# Fitting a minibinder to a bacterial TIR domain

The starting design is an 89-residue minibinder that lays its β-sheet against a TIR domain-containing protein from Gammaproteobacteria. No binding experiment stands behind what follows: structures and outcomes alike are computed.

Target sequence: MWNNLFISYELKNSEQDRTKINKAIESLGNSTQLHDTCWYVNSPKNATEAAGLIGTFIEEDDILVVANTTTDSATWKNLEEKREIRVKQNWTR

Starting binder: GKSLEEVAVETFRKELRQQIGDEKRIEKGVKIFREELRKNPPDVSPETFQMGVNVREDDDPGFSATIFDKNGNVAFFIFVDLKTGKVDQ

Here is the predicted structure of the unmutated complex.
């Protein structure tokens, strides 16, 4: 089963070369870059697996969010606690 | 039956043709893909592998291809920059 993944990341250093992280995203399957740091991807990987791979290319102050539109699920890396709480509150409304 | 190379190259060509109309660009991509596949043949079945293919068109023209085994594990990946001819894994 393949998953459809919405992927958004933010690098603290906006001048950082994004080649490695974008290459990792492309390796997940079929991808469309929506904006500089935002992707829609069709992949045999789920959100947790994709975040694990992409996470190896980001720093601790960079942010990653992966939403799986096939399974109604999401995971993230380094999201501020107040935002994580709000995402969880809004997920099931 | 058909070899992994034959099936993978045909799959890759079909995917490229869905994304670009220029036959010269398609065959250039196919040539690079075939060469890299021969250098690093993946251990997957020609009957069950799956593939992802991406084309970049703008200031950084190129393509990437990923072969997955039947369980979704990556068995082969290339990332190609068509301006420089550079191929990364």
């Amino acid at each position: 089963m393949w998953n459809n993944l919405f992927i958004s990341y933010e690098l603290k250093n906006s001048e950082q070369d994004r080649t490695k992280i974008n290459k990792a995203i492309e390796s997940l399957g079929n991808s469309t870059q929506l904006h500089d740091t935002c992707w829609y991807v069709n992949s045999p990987k789920n959100a947790t697996e994709a975040a694990g791979l992409i996470g190896t290319f980001i720093e601790e102050d960079d942010i990653l969010v992966v939403a799986n539109t096939t399974t109604d699920s999401a995971t993230w890396k380094n999201l501020e606690e107040k935002r994580e709480i709000r995402v969880k509150q809004n997920w099931t409304r | 039956g058909k070899s992994l190379e034959e099936v993978a190259v045909e799959t890759f060509r079909k995917e490229l043709r869905q994304q670009i109309g220029d036959e010269k660009r398609i065959e250039k991509g196919v040539k690079i893909f075939r060469e890299e596949l021969r250098k690093n043949p993946p251990d997957v079945s020609p009957e069950t592998f799956q593939m992802g293919v991406n084309v970049r068109e703008d200031d950084d023209p190129g393509f990437s291809a990923t072969i997955f085994d039947k369980n979704g594990n990556v068995a082969f990946f290339i990332f190609v920059d068509l301006k420089t001819g550079k191929v990364d894994q």

The binder's first strand runs past target N30 and S31, with Q50 against target W2 and R56 forming a salt bridge to target E26. On the second strand, F68 rests on target W2, G29 and P44. On the third, F77 and F79 cover the target helix bearing K23, E26 and S27. Throughout, residues numbered 50 or higher are the binder's, and lower numbers are the target's. Each mutant is built on the current lead, the best design so far.

## The first strand and the W2 patch

G52->A with R56->E likely makes a looser binder than the current lead, the starting design. Alanine adds packing on target G29 and N30, but the salt bridge to E26 disappears, as does V53's backbone hydrogen bond to N30. Placing one acid near another plausibly contributes.

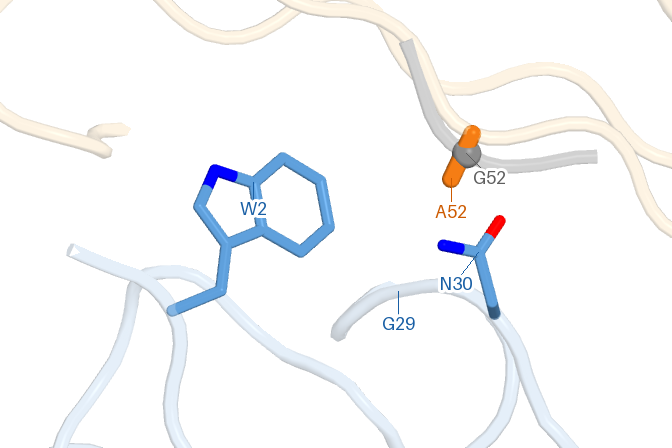
G52->A beside target W2, G29 and N30, with the old side chain gray, the new one orange and target residues blue. Only one of the repeated predictions is pictured each time, with dashes for its possible hydrogen bonds; the description keeps to bonds found in a majority of the models.

Given Q50->L and F68->L, the mutant is expected to fall far short of the current lead. No reliable pose emerges. Leucine can supply neither glutamine's hydrogen bond to target W2 nor phenylalanine's broad face, so both replacements may undermine the same patch.

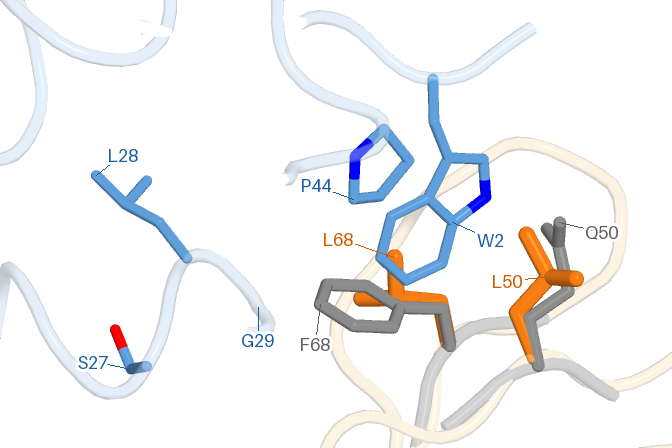
F68->L and Q50->L, laid onto the earlier pose, near target W2, G29 and P44.

For Q50->V with G72->V, the predicted outcome is much weaker binding. The placement is uncertain, so any explanation is tentative. Valine cannot hydrogen-bond through its side chain to target W2, and it may strain the loop where G72's backbone bonds to target K45.

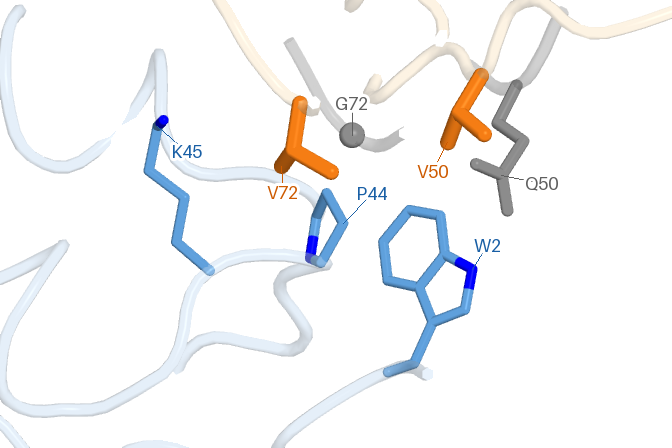
G72->V and Q50->V with target W2, P44 and K45.

F68->Y and F77->Y together likely loosen binding greatly. The mutant finds no convincing position on the target. Both original rings lie against it, and an added hydroxyl may need room and a polar partner that one or both sites lack.

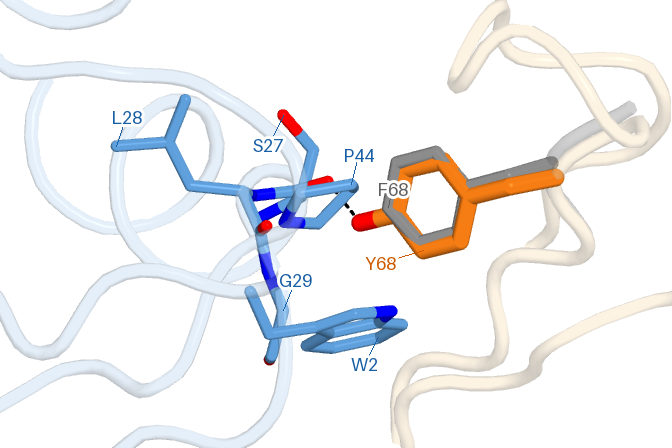
F68->Y amid target W2, S27, L28, G29 and P44.

## Along the target helix and its adjoining strand

With V74->H and F79->Y, the mutant is expected to surpass the current lead. Where valine only grazed target S27, histidine packs against it and hydrogen-bonds to its backbone. Y79 keeps the contact with K23 but leaves E26. The new polar contact may help, though neither replacement is tested alone. Both are carried forward.

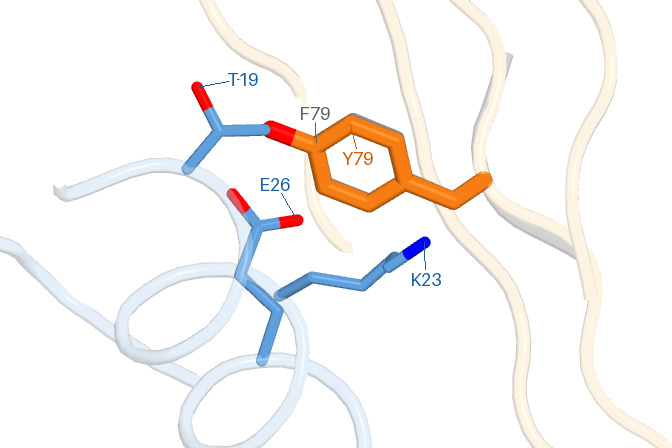
F79->Y near target T19, K23 and E26.

N54->S with H74->N is predicted to give tighter binding than the current lead's. Serine gives up asparagine's bond to the target E26 backbone, keeps those to G29 and S31, and packs on E26 and S31. N74 trades S27 for a hydrogen bond to K45. Binder S64 and Y79 also settle onto E26, although D88 loses a salt bridge to K23. The smaller residue at 54 may allow a closer fit. This mutant becomes the current lead.

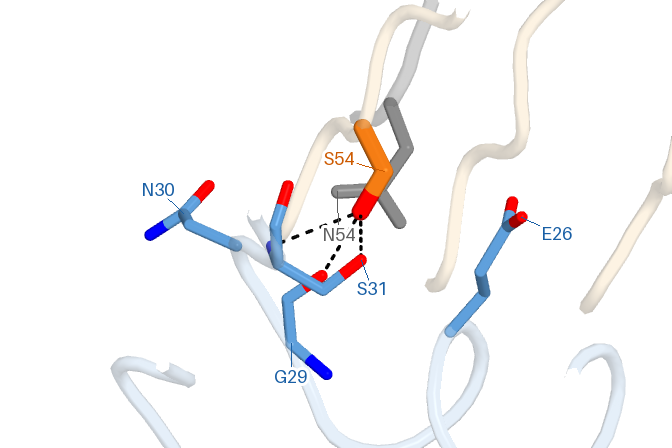
N54->S beside target E26, G29, N30 and S31.

G52->T with F77->L likely yields a far looser binder. The model cannot place it with confidence. Branched threonine may crowd the spot where glycine skims target W2, G29 and N30, while leucine removes a ring from K23 and S27.

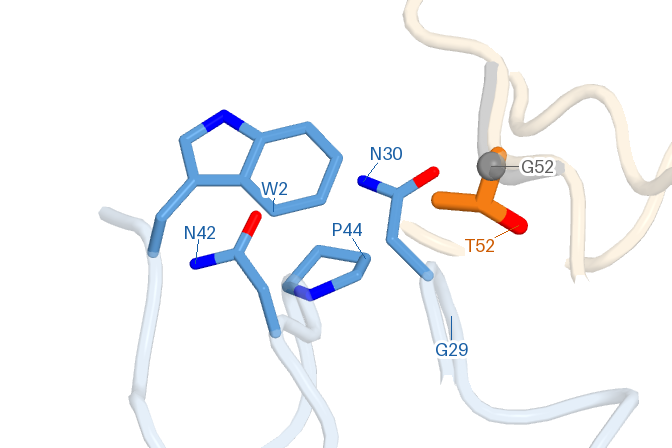
G52->T near target W2, G29 and N30.

Given S54->H and R56->K, binding is expected to fall well below the current lead's. Histidine reaches target W39 and still bonds to S31, but loses the G29 backbone. Lysine hardly meets E26, where arginine both packed and formed a salt bridge. Keeping the positive charge is apparently not enough for this pair.

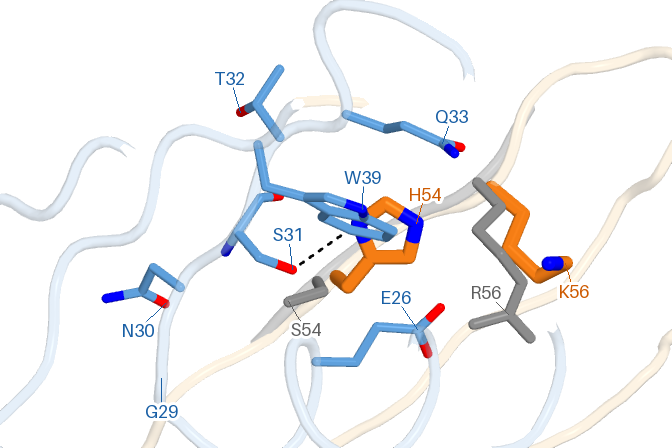
S54->H and R56->K with target E26, G29, S31 and W39.

## The central strands and the loop between them

For T66->D with N73->D, the predicted result is a much weaker binder. No dependable pose remains. T66 hydrogen-bonds to the target S27 backbone, and aspartate, which normally cannot donate such a bond, would bring negative charge near E26. That could outweigh any attraction between D73 and target K45.

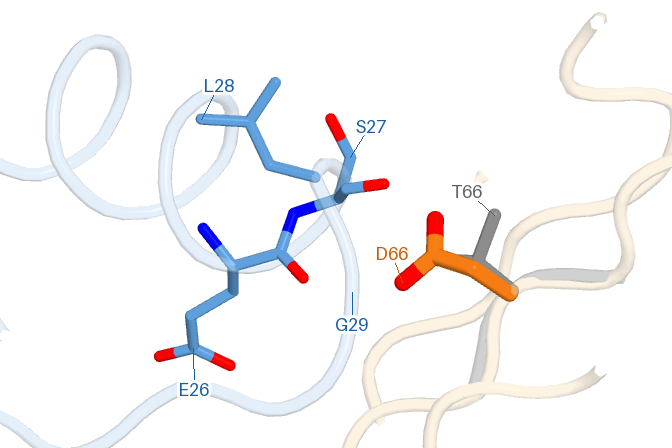
T66->D, laid onto the earlier pose, beside target E26, S27, L28 and G29.

G72->Y with F77->N likely weakens binding sharply. Tyrosine preserves the backbone bond to target K45 and adds packing on P44. Asparagine, however, leaves K23 and only brushes S27, suggesting that a gain at the loop cannot repay lost cover on the helix.

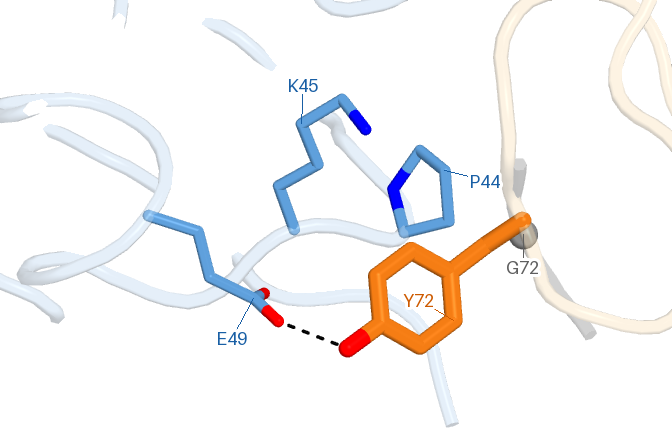
G72->Y near target P44, K45 and E49.

## The aromatic contacts and their neighbors

Given Q50->H and D88->L, the mutant is expected to trail the current lead. Histidine still packs on target W2 but lacks glutamine's hydrogen bond, a plausible cost. Position 88 makes only glancing contact with K23 before and after.

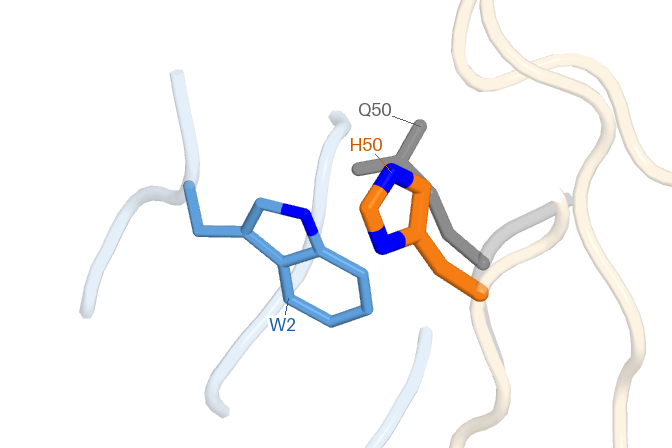
Q50->H beside target W2.

For F68->L with Y79->F, the computed outcome is far weaker binding. Leucine retains target W2 and P44 but loses G29, and F79 leaves K23 and scarcely reaches E26. Hydrogen bonds from binder S54 to G29 and S64 to E26 also vanish, so the disturbance seems to spread across the sheet.

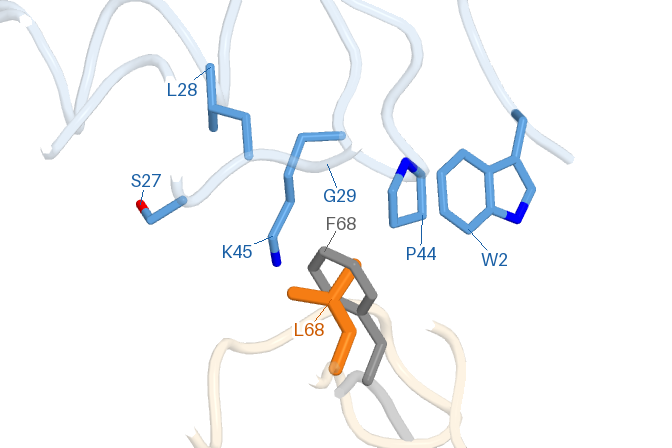
F68->L among target W2, G29, P44 and K45.

F77->L with Y79->F likely gives a looser binder than the current lead. Each ring position loses part of the target helix: L77 keeps only S27, and F79 only K23. The previous mutant shares Y79->F and fares worse, which suggests that leucine is more costly at 68 than at 77.

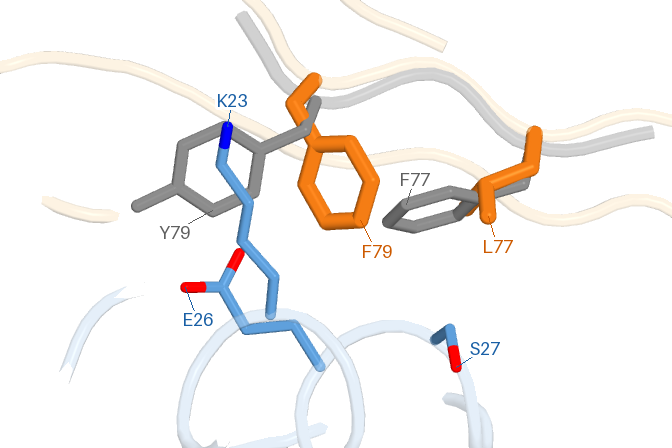
Y79->F and F77->L against target K23, E26 and S27.

With M51->R and S54->V, the mutant is expected to lag far behind the current lead. Arginine, like methionine, hardly engages target W2 and N30. Valine packs where serine did but loses its hydrogen bonds to G29 and S31, and binder T66 releases the S27 backbone. Packing alone seems a poor substitute here.

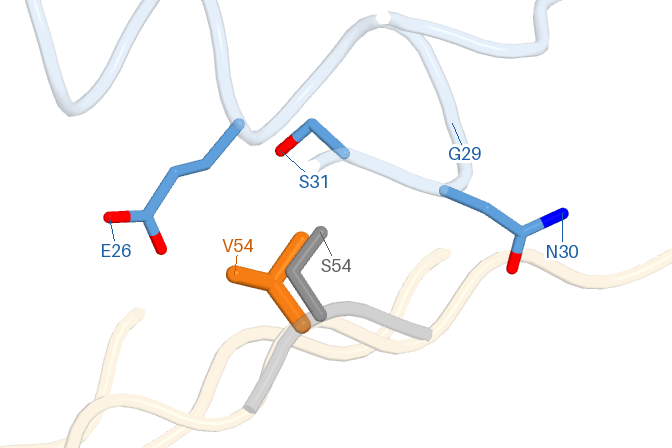
S54->V beside target E26, G29, N30 and S31.

For Q50->Y with F68->I, predicted binding drops steeply. The pose is unresolved. A ring at 50 may be unable to make up for exchanging the flat one at 68, which spans target W2, G29 and P44, for a branched side chain.

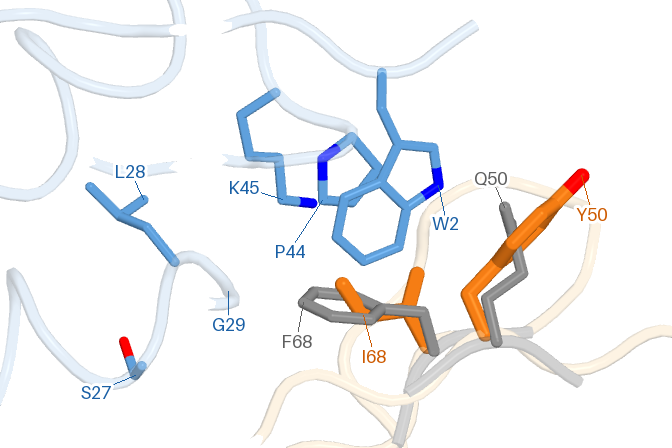
F68->I and Q50->Y, laid onto the earlier pose, near target W2, G29 and P44.

Q50->W and F68->Y likely make a much looser binder. This mutant also lacks a trustworthy pose. Both side chains grow beside target W2, so crowding is a possible cause, though no contacts are available to confirm it.

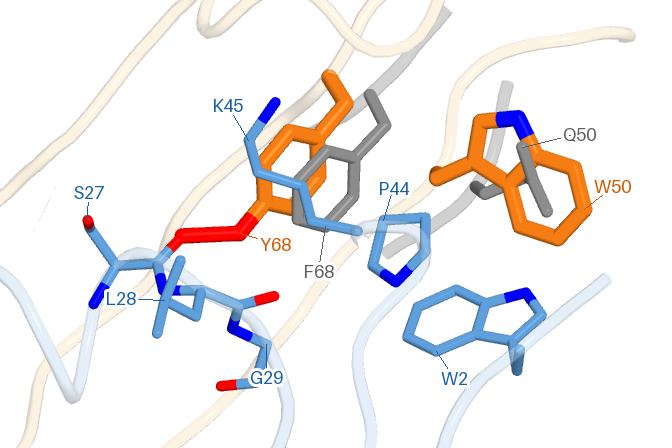
F68->Y and Q50->W around target W2, G29 and P44.

## The sheet edge near target N30 and S31

Given S54->A and G72->R, the mutant is expected to fall short of the current lead. Arginine keeps the backbone bond to target K45, packs on and hydrogen-bonds to P44, and forms a salt bridge with E49. Alanine retains only packing on E26. Serine's lost hydrogen bonds may matter more than those additions at the rim.

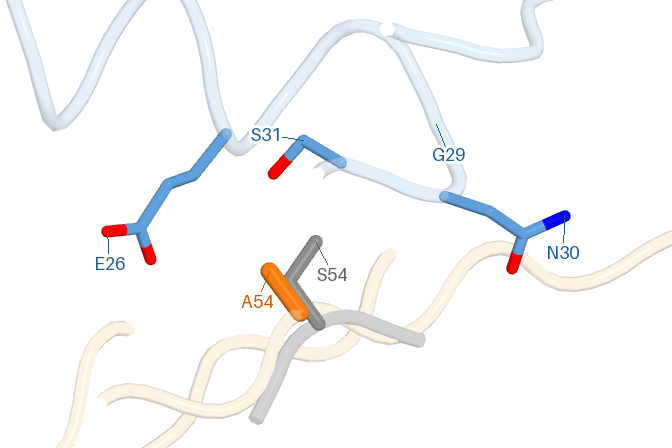
S54->A near target E26, G29, N30 and S31.

The prediction for V53->H with F77->V is a large loss of binding. H53 gains backbone pairing with target G29 and S31 and another bond to N30. Yet V77 leaves K23 and barely reaches S27, while binder R56 and Y79 stop packing on E26. Extra strand bonds apparently cannot offset a poorer fit to the helix.

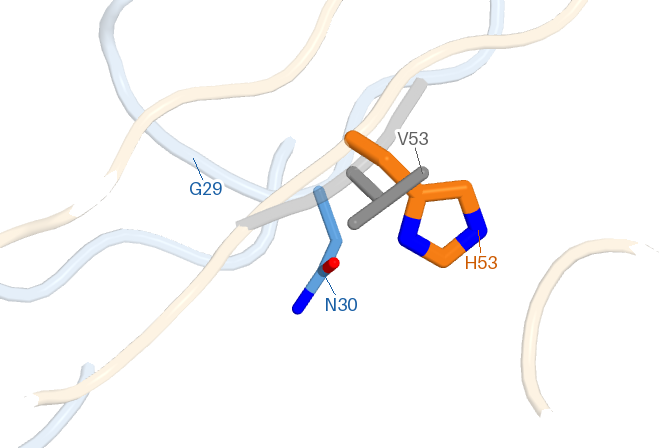
V53->H beside target G29 and N30.

## What this target wants from a binder

The best design overall carries N54->S, V74->N and F79->Y. It has a confidently modelled interface and is predicted to bind far better than the start.

Final binder: GKSLEEVAVETFRKELRQQIGDEKRIEKGVKIFREELRKNPPDVSPETFQMGVSVREDDDPGFSATIFDKNGNNAFFIYVDLKTGKVDQ

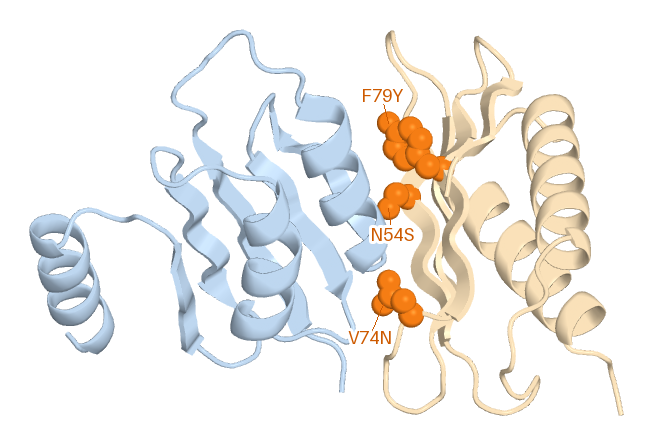
The final complex, with the target pale blue, the binder pale orange and side chains that differ from the start as orange spheres.

Because replacements come in pairs, preferences at single positions remain inferences. The predictions favor phenylalanine at binder 68, over target W2, G29 and P44, and at 77, over K23 and S27. Tyrosine suits 79, against K23 and E26.

Around these rings, they favor well-placed polar groups: glutamine at 50 for target W2, small, hydrogen-bonding serine at 54 for G29 and S31, and arginine at 56 with serine at 64 for E26. T66 holds the target S27 backbone and N74 reaches K45, while the backbones of V53 and G72 bond to N30 and K45.

The predictions argue against acids near target E26, nonpolar or bulky residues at 54, larger residues at 52, and any of the replacements tried for Q50, F68 or F77. In these models, new contacts at the rim do not compensate for giving up the central ones.